Mutants of a minibinder against SixA

The target was the phosphohistidine phosphatase SixA from Alphaproteobacteria.

Target sequence: MRRLLLLRHGKADRHSAGGDRQRPLTRRGMEDARRMGEYLRDANIVPGLAVASDARRAKQTLDQVLEAFPGHVTHLIENTIYLATVDHLVEILRQTPDKVATLLAVGHNPGFAELASWLAGSGEADDLALMRSKFPTAALAMLDFETDHWADVGRGGARLARFVTPGILRGEATEDPD

Starting binder, the first baseline: SEEEEYNDSVSLFDALYELYLAKEAAGETGDPEKLEEELIDFFLEEQKRIGTVKTYSREEARTFVRAFLSQFLSQ

Computed backbone of the complex, before any changes:
Amino acid sequence: MRRLLLLRHGKADRHSAGGDRQRPLTRRGMEDARRMGEYLRDANIVPGLAVASDARRAKQTLDQVLEAFPGHVTHLIENTIYLATVDHLVEILRQTPDKVATLLAVGHNPGFAELASWLAGSGEADDLALMRSKFPTAALAMLDFETDHWADVGRGGARLARFVTPGILRGEATEDPD
Amino acid sequence: SEEEEYNDSVSLFDALYELYLAKEAAGETGDPEKLEEELIDFFLEEQKRIGTVKTYSREEARTFVRAFLSQFLSQ
Repeated sequence: MRRLLLLRHGKADRHSAGGDRQRPLTRRGMEDARRMGEYLRDANIVPGLAVASDARRAKQTLDQVLEAFPGHVTHLIENTIYLATVDHLVEILRQTPDKVATLLAVGHNPGFAELASWLAGSGEADDLALMRSKFPTAALAMLDFETDHWADVGRGGARLARFVTPGILRGEATEDPD
Repeated sequence: SEEEEYNDSVSLFDALYELYLAKEAAGETGDPEKLEEELIDFFLEEQKRIGTVKTYSREEARTFVRAFLSQFLSQ
């Protein structure tokens, strides 16, 4: 079994002197990322590898998530996640070393939302519907594959085990997604 | 190459970002259809200015601009 954790970066400021790539997280974005890291820690879901886009908001999101874990989590920056297409994201997944049982990826829409929908073939109906209606900042899709090899991940091959948003973690009512 | 096309797409995205911010500061983002068409026009001219390896059609530019706008106009 291989587990993919797709995490959209936290809410970011609209403005940056250094362009879109340098937009930092807002205070809310920092808090949401931290809370998502605490969620993963409390659920005993520890990445064997974490990868993030080189966008400042993605790196900051990863930093906040990893602070929740008491032990070391191997992580790296993969520049090409920034604005990646679904096809390129699938390529990154398939090249992941098979010794990695749980991969955390931090990146951007629309690629992450499209990738999650493309991979998910089963799951709780309400979770699937929510994920497919919107993939907000700091949302986490947990996708489980019944494969021994990352090279074999493909369309509809994952079960959506969980879809968690910052609103869900704060106990806020889900907005009408339809 | 794929790398060159990717680098071009990042440059185009950054140019759209700067234009969008300027329009927002000027109060010129209130008409979604007008904004989309203006960003598409700009995109097509910008790809010529920087000499992209791929030449986007107007419809490909629309797809790109819509993906760009979705990062700022949706919840």

All structures and outcomes here came from computed predictions, not measurements.

The first mutant carried Tyr17→Phe in binder helix 1. The tyrosine had hydrogen-bonded to the backbone of target Arg14 and Ser16 and rested against Gly19, Asp20 and Arg23. With this mutation, the target was predicted to find the binder a far looser partner. No reliable binding arrangement emerged. Phenylalanine lacks only the hydroxyl, so those hydrogen bonds were probably an important anchor.

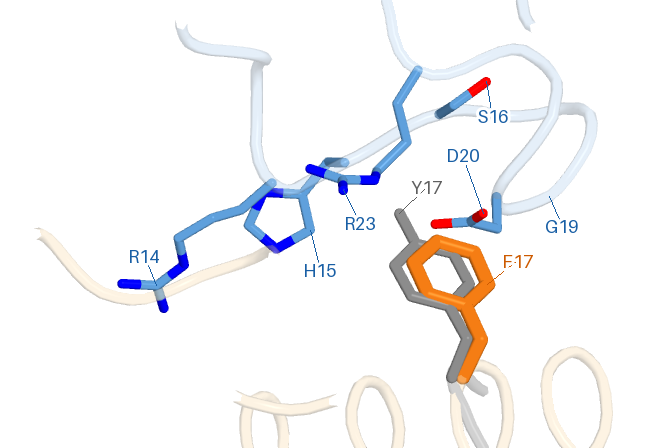
Tyr17→Phe, with the old side chain gray, the new one orange, and target residues including Arg14, Ser16 and Asp20 blue. The close-ups each come from a single predicted structure, whose polar contacts are dashed; the text counts only contacts that most of the models share.

Asp14→Tyr and Leu21→Phe came together in helix 1. Binder Asp14 had grazed target Asp20 and Tyr82, and Leu21 had leaned on target His15. Our model estimated that the pair greatly diminished binding. It could not place the binder with confidence. Either larger ring may have crowded the interface, but neither was tested alone.

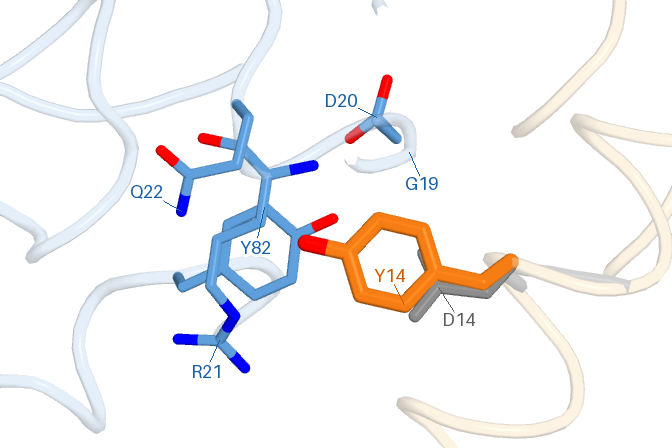
Asp14→Tyr, overlaid on the baseline pose, near target Asp20, Arg21 and Tyr82.

Val10→Met and Phe13→Asn changed two helix 1 residues that had lain against the target, the valine on Tyr82 and the phenylalanine on Asp20 and Leu83. The mutant gave a large predicted affinity loss. Its position on the target was uncertain, so no contacts showed which mutation was responsible.

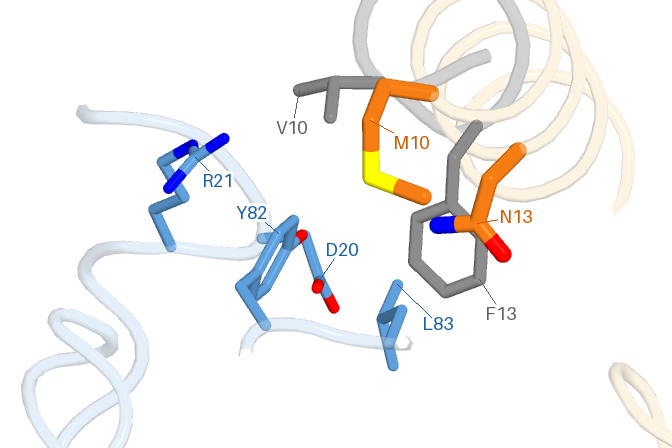
Val10→Met and Phe13→Asn with target Asp20, Arg21, Tyr82 and Leu83.

Glu4→Tyr was paired with Tyr6→Phe early in helix 1. Glu4 had made no lasting contact, while Tyr6 had hydrogen-bonded to the backbone of target Asn79 and Tyr82. The pair was predicted to make the binder a much looser partner. No dependable complex was modelled. Loss of the Tyr6 hydroxyl was a plausible cause, though not isolated.

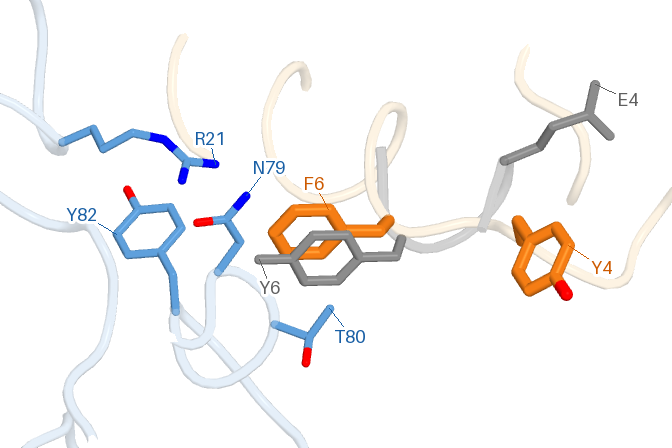
Glu4→Tyr and Tyr6→Phe, overlaid on the baseline pose, near target Asn79, Thr80 and Tyr82.

Tyr6→Arg alone replaced the same hydrogen-bonding partner of target Asn79 and Tyr82. Our model estimated that it diminished binding. The binder's placement was again unresolved. Arginine can donate hydrogen bonds, but its flexible chain probably could not stand in for a hydroxyl held on a rigid ring.

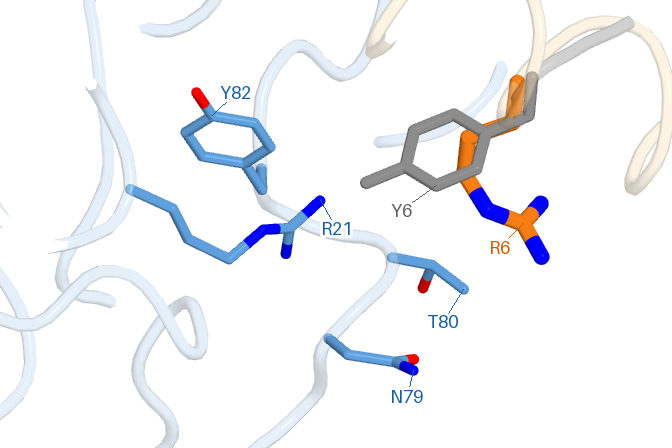
Tyr6→Arg with target Arg21, Asn79, Thr80 and Tyr82.

Tyr6→Phe and Leu21→Glu altered the binder's contacts with the target's Asn79 and Tyr82 backbone and with His15, respectively. The result was a large predicted affinity loss, without a trustworthy docking arrangement. Both mutants containing Phe6 had now fared badly, which pointed toward the hydroxyl, although their companion mutations could have contributed.

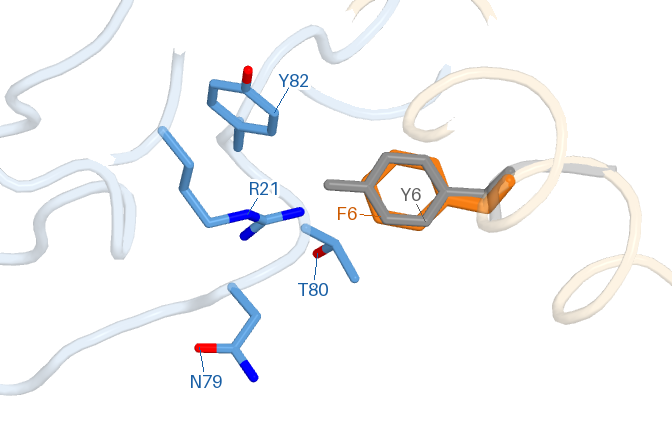
Tyr6→Phe, overlaid on the baseline pose, near target Asn79, Thr80 and Tyr82.

Gln75→Asp changed the binder's last residue, which had held no consistent contact. The target was predicted to find this mutant a far tighter partner, and it replaced the starting design as the baseline. Asp75 formed salt bridges with target Arg8, Arg23 and Arg57, a hydrogen bond to His9, and a backbone-to-backbone hydrogen bond with Ala12. Binder Ser74 also gained a hydrogen bond to target Arg8, and binder Gln71 settled against target Asn109. The carboxylate probably suited this arginine cluster much as a phosphate would, pinning down the binder's tail.

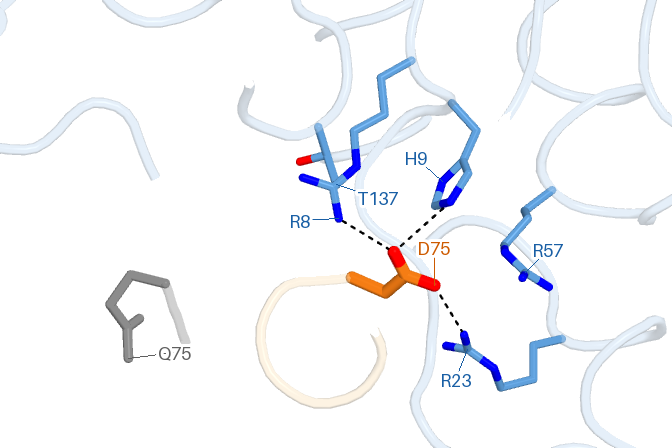
Gln75→Asp, with the old binder overlaid on the new pose, among target Arg8, His9, Arg23 and Arg57.

Phe72→Ile, in helix 3, removed a ring that had rested on target Arg14 and Arg23. Our model estimated that it boosted binding, and it joined the baseline. Ile72 kept only the Arg14 contact. Binder Glu24 gained a hydrogen bond to target His15, while binder Gln71 eased off target Asn109. A smaller side chain may have let the surrounding interface fit better.

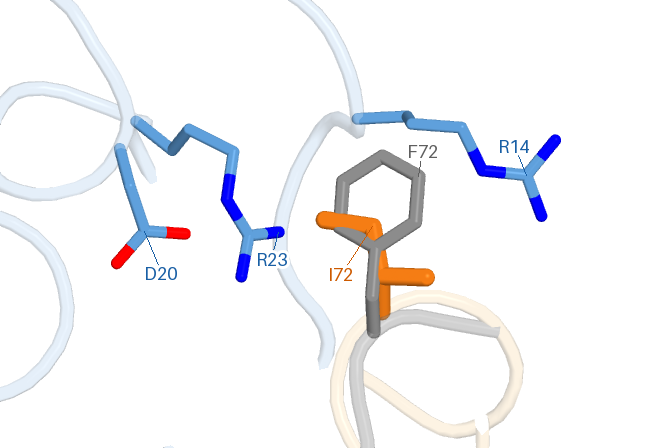
Phe72→Ile with target Arg14, Asp20 and Arg23.

Ser9→Arg and Phe13→Asn followed in helix 1. Ser9 had lacked a regular partner, and Phe13 had lain against target Asp20 and Leu83. The mutant gave a predicted affinity gain, and both mutations were carried forward. Asn13 hydrogen-bonded to target Asp20 and Tyr82 while still touching Leu83. Arg9 only brushed target Leu83 and Thr85, and binder Glu2 came near the like-charged target Glu91. The new hydrogen bonds may have helped, but neither mutation was isolated. Asn13 had fared badly alongside Met10 in the starting design, so its companions evidently mattered.

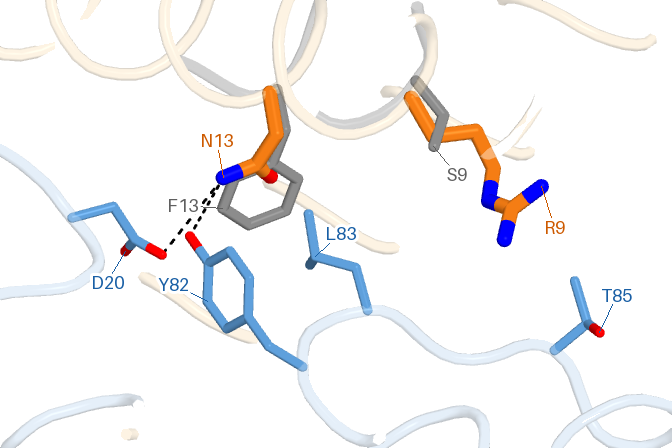
Ser9→Arg and Phe13→Asn with target Asp20, Tyr82, Leu83 and Thr85.

Asp75→Trp replaced the residue that had engaged target Arg8, His9, Ala12, Arg23 and Arg57. It was predicted to leave the target with a looser partner. Trp75 gave up those contacts and lay against target Asp178, and binder Val10 lost its contact with target Tyr82. A bulky, neutral ring presumably could not satisfy the positively charged pocket.

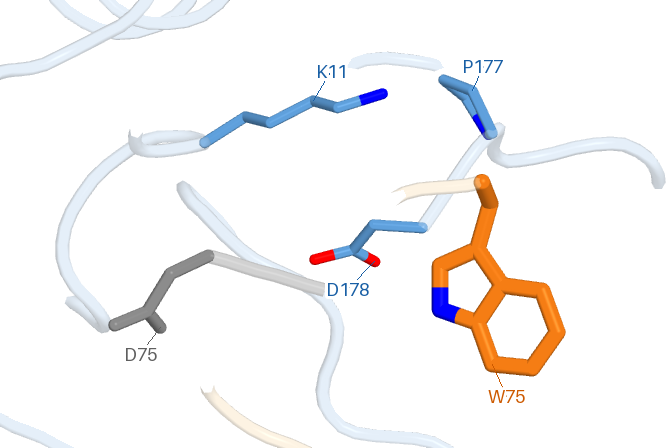
Asp75→Trp, with the old binder overlaid on the new pose, near target Lys11, Pro177 and Asp178.

Gln71→Phe changed a helix 3 residue that had only skimmed target Arg8 and Asn109. Our model estimated that it diminished binding. The ring nevertheless sat against target Asn109 and Pro110, so the contacts did not explain the loss.

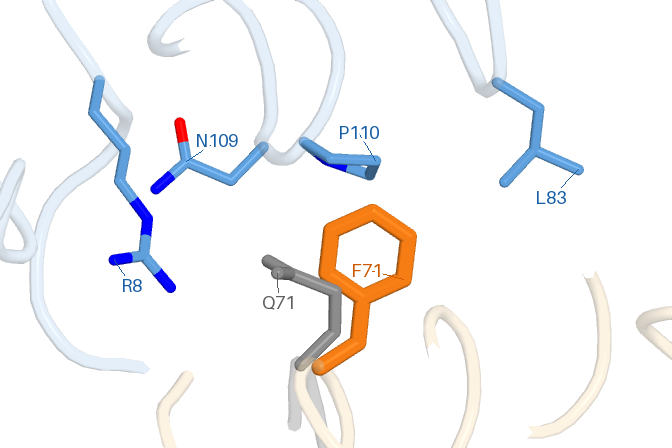
Gln71→Phe with target Arg8, Leu83, Asn109 and Pro110.

Ile72→Leu moved the branch point of a side chain that had touched target Arg14. The outcome was approximate parity in predicted affinity, and the baseline kept Ile72. Leucine reached both Arg14 and Arg23 on the target, as phenylalanine had. This suggested that modest size or aliphatic character mattered more here than touching Arg23.

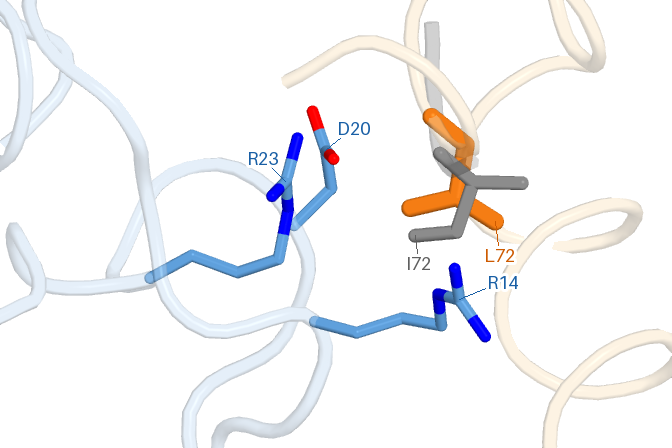
Ile72→Leu with target Arg14, Asp20 and Arg23.

Tyr17→Leu was combined with Glu24→Ala in helix 1. Tyr17 had bonded to the backbone of target Arg14 and Ser16 and touched Gly19, Asp20 and Arg23, while Glu24 had formed a salt bridge with target Arg14. The target was expected to find this mutant a far looser partner. No convincing complex emerged. Neither new side chain could make those polar bonds, which probably released the target loop, though their separate effects were unknown.

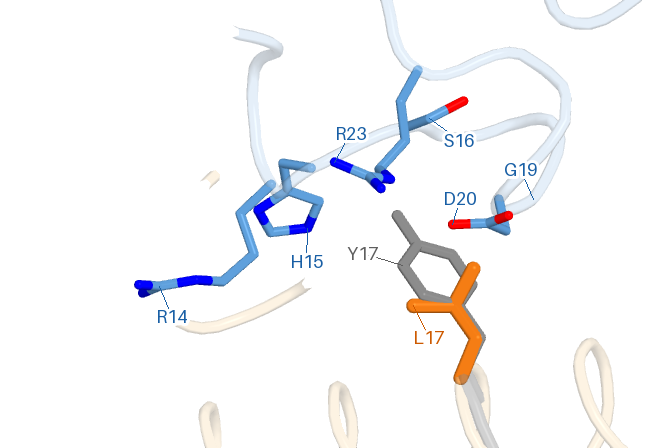
Tyr17→Leu, overlaid on the baseline pose, near target Arg14, Ser16 and Asp20.

Arg9→Phe replaced a helix 1 residue in light contact with target Leu83 and Thr85. Our model estimated that it weakened binding. Phe9 merely grazed Leu83, a change too small to explain the result. A charged side chain may simply have suited this edge position better than a poorly buried ring.

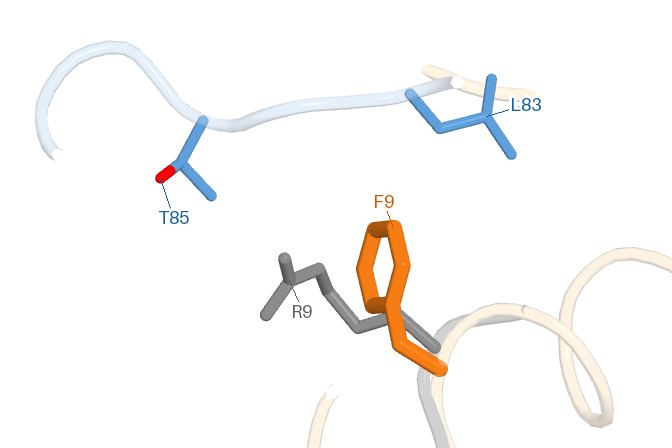
Arg9→Phe with target Leu83 and Thr85.

Tyr6→Glu removed the side chain that had bonded to the backbone of target Asn79 and Tyr82 and, in this baseline, also rested on Thr80. The mutant showed a large predicted affinity loss. Glu6 made only glancing contact with target Thr80 and His88. Like arginine, it probably lacked the shape needed to reproduce the tyrosine's bonds.

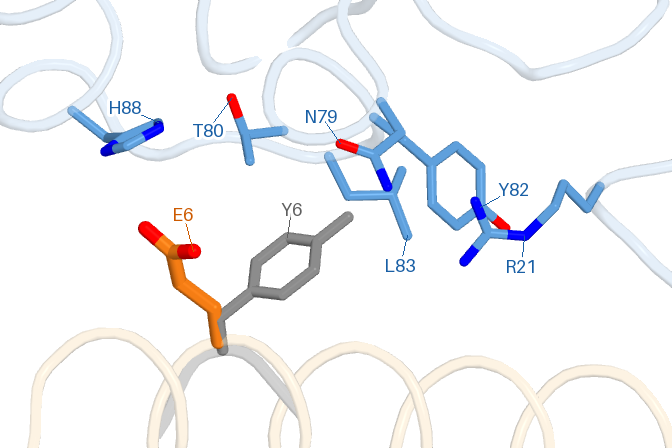
Tyr6→Glu with target Asn79, Thr80, Tyr82 and His88.

Gln71→Leu and Ile72→Tyr changed neighbors in helix 3. Gln71 had skimmed target Arg8 and Asn109, and Ile72 had touched target Arg14. Together they were predicted to make the binder a much looser partner. Leu71 met target Asn109, and Tyr72 met target Arg14 and Arg23. However, binder Asn13, Ser74 and Asp75 lost their hydrogen bonds to target Tyr82, Arg8 and His9, respectively. The pair may have shifted the binder, gaining local contact at the expense of polar bonds elsewhere.

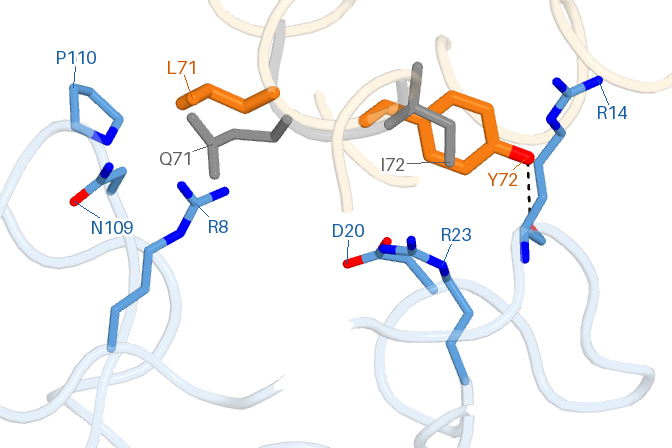
Gln71→Leu and Ile72→Tyr with target Arg8, Arg14, Arg23 and Asn109.

The best design overall carried Ser9→Arg, Phe13→Asn, Phe72→Ile and Gln75→Asp. Its interface was modelled with confidence, and its predicted binding was far better than that of the start.

Final sequence: SEEEEYNDRVSLNDALYELYLAKEAAGETGDPEKLEEELIDFFLEEQKRIGTVKTYSREEARTFVRAFLSQILSD

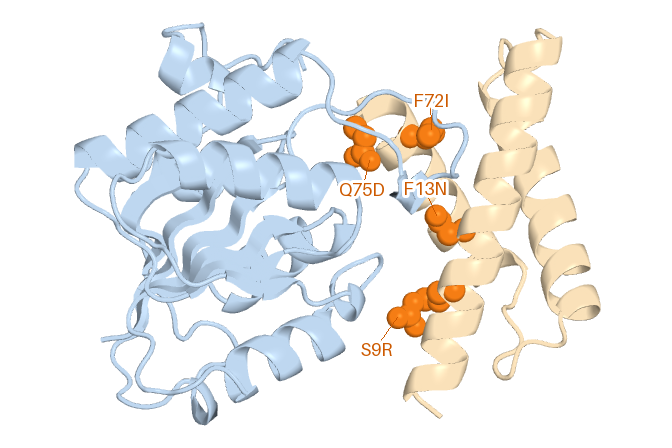
The final complex, with the target pale blue, the binder pale orange, and side chains that differ from the start as orange spheres.

Above all, the predictions favored aspartate at binder position 75, facing target Arg8, His9, Arg23 and Arg57, and tyrosines at binder positions 6 and 17, bonding to the target's backbone. They preferred a medium aliphatic side chain at 72, either isoleucine or leucine, against target Arg14. Binder Arg9 and Asn13 were favored as a pair, with the asparagine bonding to target Asp20 and Tyr82. Binder Val10, Tyr20, Glu24, Ala67 and Ser74 supplied further contacts but were never tested individually.

The predictions disfavored replacing either anchoring tyrosine, and placing phenylalanine at 9 or 71 or tryptophan at 75. Every mutant that introduced an aromatic ring fared worse, even where it gained contact. In these models, SixA rewarded matched charge and well-placed hydrogen bonds over added bulk.